Binder design against a DUF4298 domain-containing protein from Allobaculum

The binder covers a mostly helical surface of this Allobaculum DUF4298 protein, where aromatic side chains lie among acidic and other polar ones. The binder itself is a 66-residue miniprotein.

Target: MNDFERMSAKREKKMQDLEDLSSQMSQLLDALKAGQDSLSELYDWYFNGNWLADRDYEENHPLPENQSSGIFSEDGLYNLFQTLDEQCEDLRTGLNLWQKLLNPNDSK

Starting binder: SEDERLLRFAREAVRAARRAGIIKESVEGFYFRHLAEAERTGDPAVIRFAVRMTLRKLDEKARRAQ

A model of the two together, with the target as the first chain:
Amino acid sequence: MNDFERMSAKREKKMQDLEDLSSQMSQLLDALKAGQDSLSELYDWYFNGNWLADRDYEENHPLPENQSSGIFSEDGLYNLFQTLDEQCEDLRTGLNLWQKLLNPNDSK
Amino acid sequence: SEDERLLRFAREAVRAARRAGIIKESVEGFYFRHLAEAERTGDPAVIRFAVRMTLRKLDEKARRAQ
């Protein structure tokens, strides 16, 4: 295999990796749209006092053994919200760098 | 009031952890938002829970920084 063929194969692989990334970004965007109502509902429920009241109720009226109750763990939702917030910040930073690479004359 | 004292103590603990490098700016903002939402409810149980959770999480991060 000559050098032209070797470099062309490497560039083809890089293009395919970027096409895969583009597909993953589209799936993420769809998932973010689909999850907005769930995030808003759980966030409000957790931080407005209703979660605490429902957790107290569940202590006296336990869910069936075959029903998951991880939503009532003391910090499960708290850790999830903090993780999502940090991930959103990291994504914003990463996407800003990508946009600079795609727009090299942009003085943003 | 007791709730105001607890909120002030928790906010001061968050700021101290930020100055010490135990938490970064985005994490500081998360704790302040939780405390502010709790304060807005006016419910002492919600406020005390938010304060206790914030202080516990700060302690966990401080231990990992050692």

All structures here are computed, and the effect of each change is inferred from how a prediction rates the interface, not from measurement. Every change is to the binder. Each design is made from and compared with the working design, the best so far. At first that is the starting binder, which has no reliable placement on the target, so its contacts are unknown.

1. Q: How would R56->H and K57->Y, both in binder helix 3, change the interaction with the target? A: They are predicted to weaken it. Two positive charges give way to rings, but with neither version reliably placed, contacts offer no explanation.

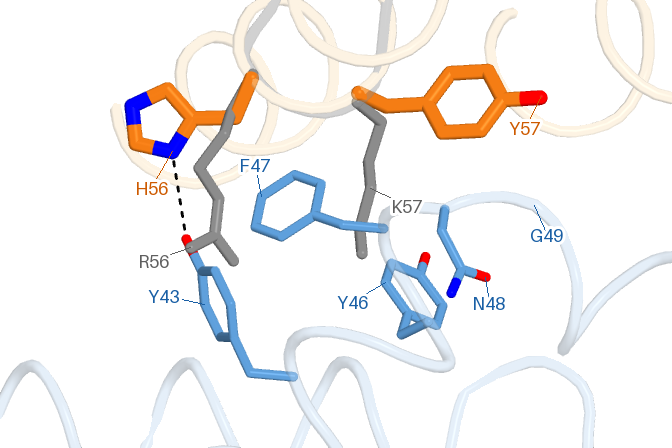
R56->H and K57->Y near target Y43, Y46, F47, N48 and G49, with the old binder laid onto the new pose, old side chains gray, new ones orange and target residues blue. Each close-up shows one of several predicted models, with close polar atoms joined by dashes; some don't hold up in repeat predictions, and the text doesn't count them.

2. Q: Up, down or flat: how does binding respond to K24->D in a loop and F30->M in helix 2? A: Down, in the prediction. One reverses a charge and the other removes a ring. The placement stays uncertain, and so does the cause.

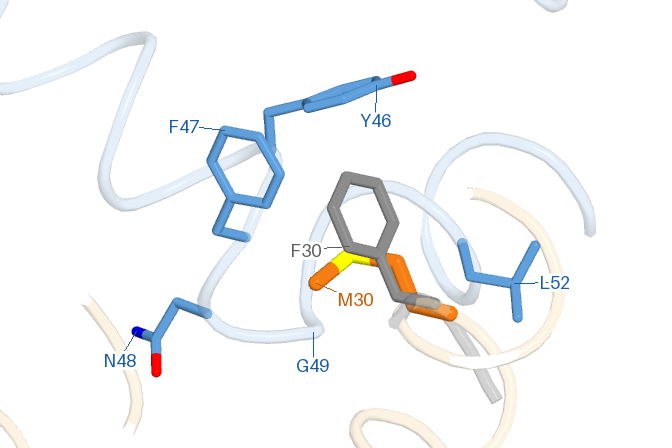
F30->M near target Y46, F47, N48, G49 and L52, with the old binder laid onto the new pose.

3. Q: Could F30->L in helix 2 and A45->S in helix 3 cost the binder some grip? A: No, the predicted grip stays about as before. The binder still has no settled position, so this says little about either site.

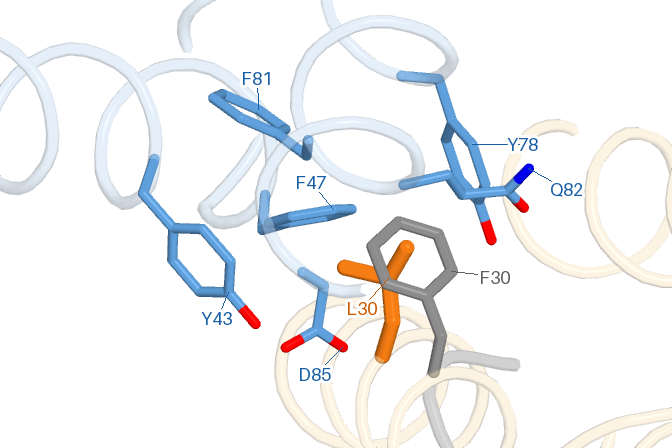
F30->L with target Y43, F47, Y78, F81, Q82 and D85.

4. Q: How would A45->L and R52->G, both in helix 3, change the interaction? A: The prediction suggests little change. Adding bulk at one site and removing a side chain at the other leaves the placement unresolved.

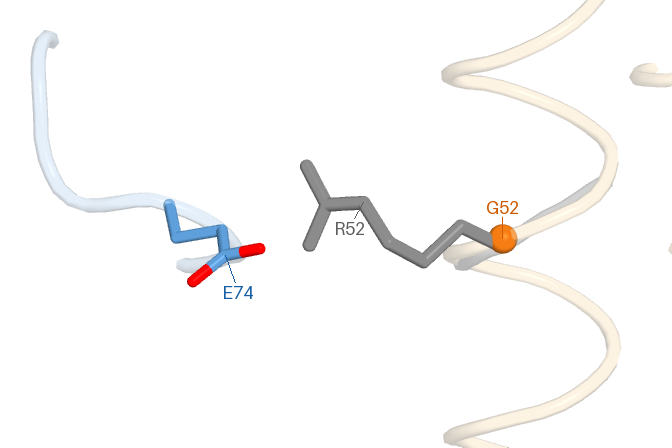
R52->G with target E74.

5. Q: Up, down or flat: what do S26->R in helix 2 and R52->Y in helix 3 do to binding? A: Up, by prediction, and the binder now docks in a well-defined way. Its R26 forms salt bridges with target D85 and E89, while its Y52 hydrogen-bonds to target E74 and rests against it. Anchoring two helices to separate acidic spots may fix the orientation, though the changes' shares are unknown. Both enter the working design.

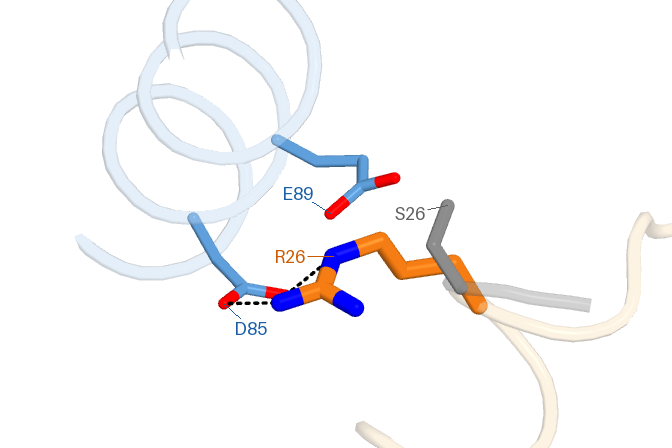
S26->R with target D85 and E89.

6. Q: Binder Y31 lies against target Y78, and binder E37 grazes target F47. Could Y31->F and E37->Q cost some grip? A: No, the modelled grip is much the same. F31 keeps the contact with Y78, suggesting that the lost hydroxyl matters little. Q37 touches and hydrogen-bonds to target Y43. Neither change is kept.

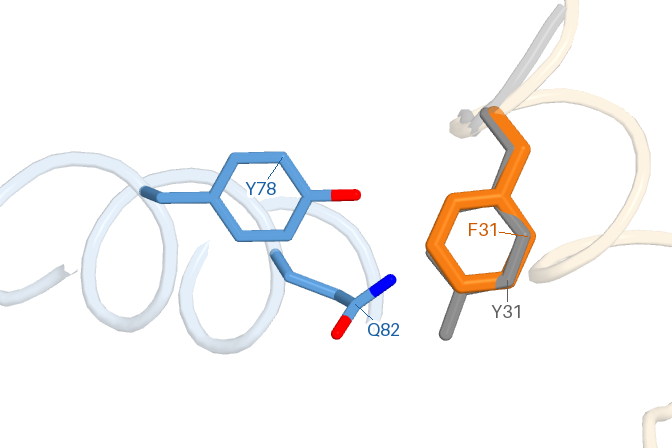
Y31->F with target Y78 and Q82.

7. Q: Binder Y31 meets target Y78, and binder F49 nestles against target W51, L52 and E74. How would Y31->I and F49->G change the interaction? A: They are predicted to weaken it greatly, and the defined docking is lost. Glycine probably leaves a hydrophobic patch uncovered and loosens helix 3, although isoleucine may contribute too.

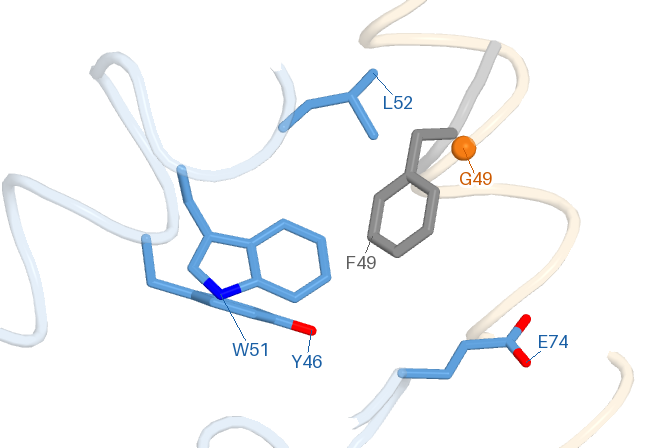
F49->G with target Y46, W51, L52 and E74.

8. Q: Binder E37 brushes target F47. Binder K57 forms a salt bridge with target D75, hydrogen-bonds to N79 and lies along Y78. Up, down or flat for E37->R with K57->V? A: Down, as computed, with no dependable placement. Valine can make neither of lysine's polar bonds, a plausible cause that cannot be separated from the arginine's effect.

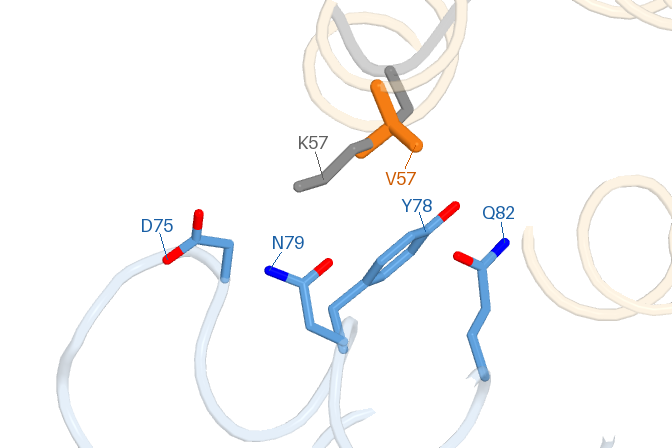
K57->V with target D75, Y78, N79 and Q82.

9. Q: Binder Y52 hydrogen-bonds to target E74, and binder R56 forms salt bridges with target E74 and D75. Could Y52->V and R56->M cost some grip? A: Yes, the predicted grip loosens and the docking becomes uncertain. Both replacements are nonpolar, which likely leaves this acidic loop short of partners.

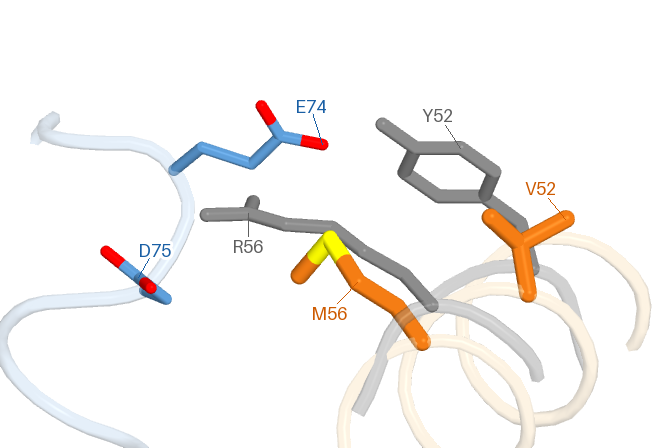
Y52->V and R56->M with target E74 and D75.

10. Q: Binder E37 just reaches target F47, and binder F49 covers target W51, L52 and E74. How would E37->K and F49->R change the interaction? A: They are expected to weaken it sharply, leaving no clear placement. Arginine probably suits W51 and L52 poorly, even with E74 nearby. Both designs lacking F49 fare very badly, though each carries a second change.

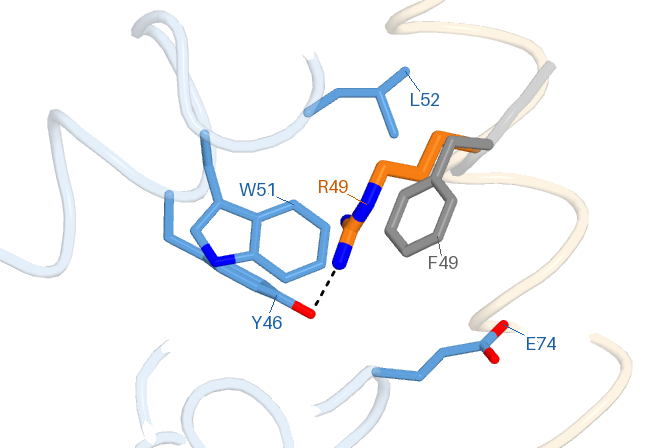
F49->R with target Y46, W51, L52 and E74.

11. Q: Binder R26 pairs with target D85 and E89, while binder M53 touches target E74, D75 and Y78. Up, down or flat for R26->K with M53->V? A: Down, the prediction says, and the position is no longer settled. Lysine keeps the charge but may span two acids less well. Short, branched valine may also fit the helix and its contact site poorly.

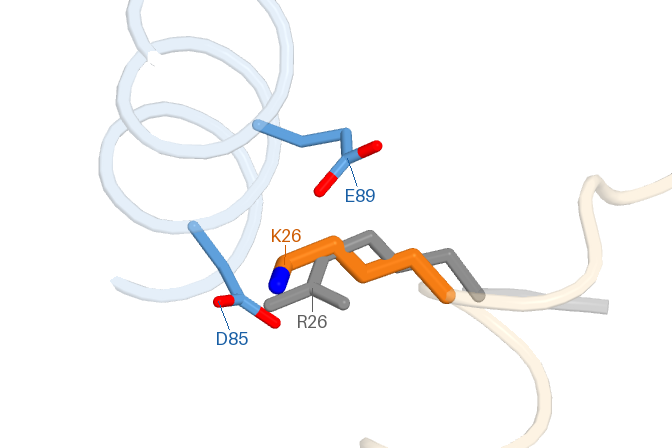
R26->K with target D85 and E89.

12. Q: Binder Y31 leans on target Y78, and binder Y52 bonds to target E74. Could Y31->K and Y52->N cost some grip? A: Yes, the computed grip loosens greatly, with no trustworthy docking. Asparagine may be too short to replace tyrosine at E74, but this design alone cannot assign the loss to either change.

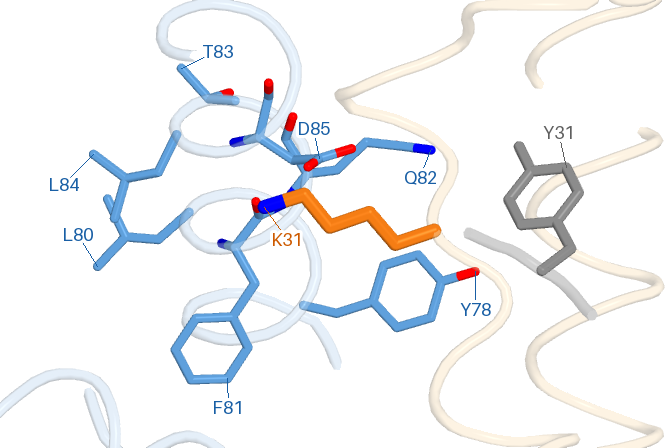
Y31->K near target Y78, L80, F81, Q82, T83, L84 and D85, with the variant laid onto the earlier design's pose.

13. Q: Binder E37 makes only glancing contact with target F47. How would E37->Q alone change the interaction? A: It likely wouldn't change predicted binding. Q37 again touches and hydrogen-bonds to target Y43, so an added hydrogen bond need not bring a gain. The working design keeps E37.

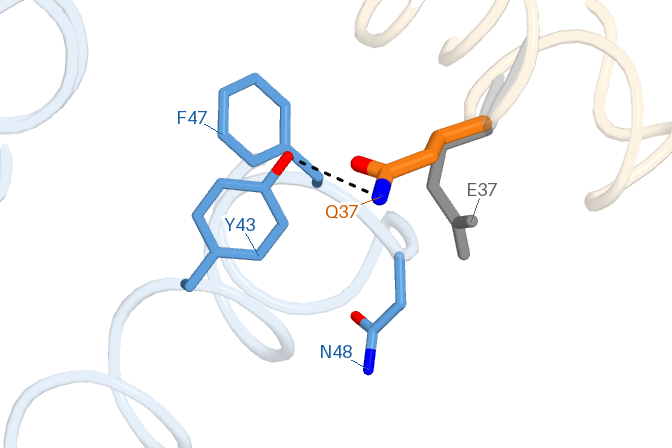
E37->Q with target Y43, F47 and N48.

14. Q: Binder H34 sits against target F47 and Y78, while binder E37 skims F47. Up, down or flat for H34->A with E37->H? A: Up, by a large predicted margin. A34 retains only the F47 contact. H37 hydrogen-bonds to target Y43 and presses against both Y43 and F47. Since glutamine bonds to Y43 without benefit, the gain may come from the ring's fit, the room alanine frees, or both. Both changes are carried forward.

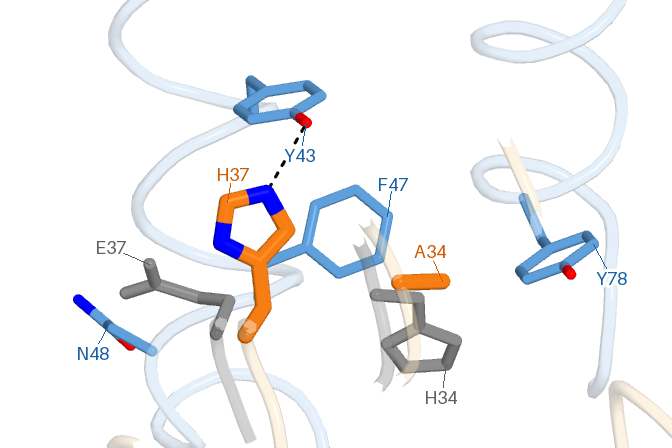
H34->A and E37->H with target Y43, F47, N48 and Y78.

15. Q: Binder Y31 contacts target Y78, and binder F32 has no consistent target contact. Could Y31->K and F32->L cost some grip? A: No, the predicted grip tightens. K31 hydrogen-bonds to target Y78 and Q82, while L32 also makes no lasting contact. Binder K57 loses its packing against target D75. The new bonds may explain the gain, though L32 could act indirectly. Lysine's success here suggests that design 12 suffered from Y52->N or from its different surroundings. Both changes join the working design.

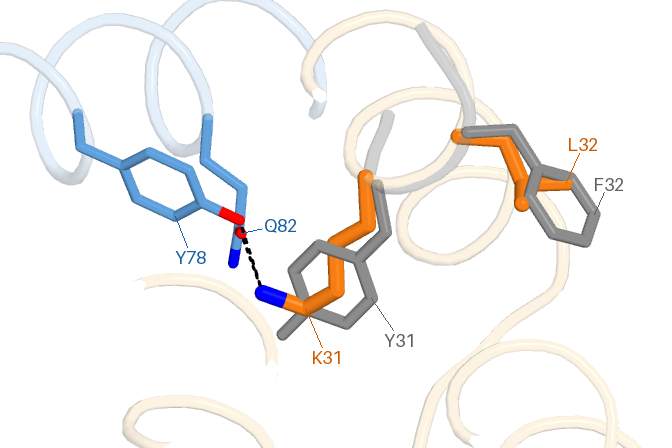
Y31->K and F32->L with target Y78 and Q82.

16. Q: Binder M53 touches target E74, D75 and Y78. How would M53->L change the interaction? A: It is predicted to strengthen it, and the change is kept. L53 touches only Y78, so the contacts do not readily explain the gain. Leucine may present a less flexible nonpolar surface to that ring while suiting a helix better than valine does.

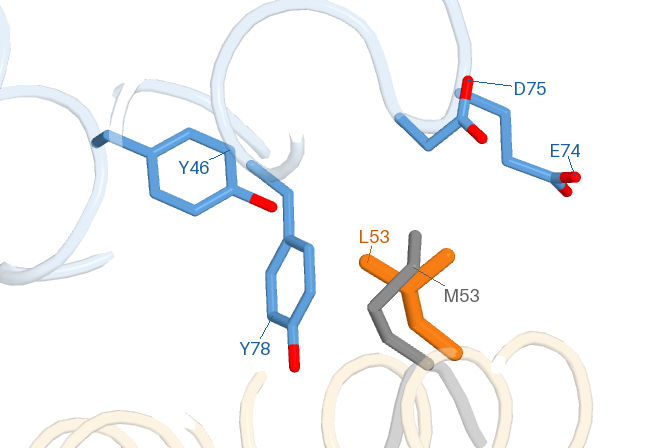
M53->L with target Y46, E74, D75 and Y78.

Design 16 is the best overall, with a confidently modelled interface and predicted binding far better than at the start. It carries S26->R, Y31->K, F32->L, H34->A, E37->H, R52->Y and M53->L.

Final binder: SEDERLLRFAREAVRAARRAGIIKERVEGFKLRALAHAERTGDPAVIRFAVYLTLRKLDEKARRAQ

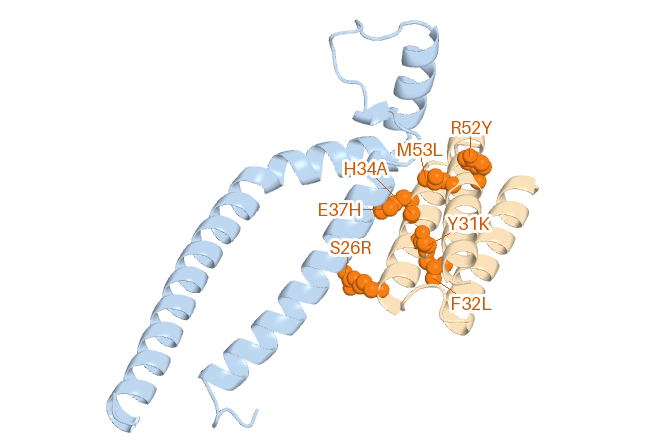
The whole final complex, with the target pale blue, the binder pale orange and side chains that differ from the start as orange spheres.

For this target, the predictions favor long, positively charged or hydrogen-bonding side chains at two acidic spots. Binder R26 and R33 pair with target D85, and R26 also lies against E89. At the target's E74 and D75 loop, binder Y52 supplies a hydrogen bond, and R56 and K57 supply salt bridges.

Around the target's aromatics, the predictions favor close packing with some polar support. Binder F49 covers target W51 and L52, binder F30 meets target Y78, F81 and Q82, and binder L53 rests on Y78. Binder K31 bonds to target Y78 and Q82, while a small A34 paired with H37 suits target F47 and Y43.

The predictions argue against glycine or arginine at binder position 49, short replacements for Y52, removing the charge at 56 or 57, and combining R26->K with M53->V. These cautions all come from paired changes, so each position's individual role remains an inference.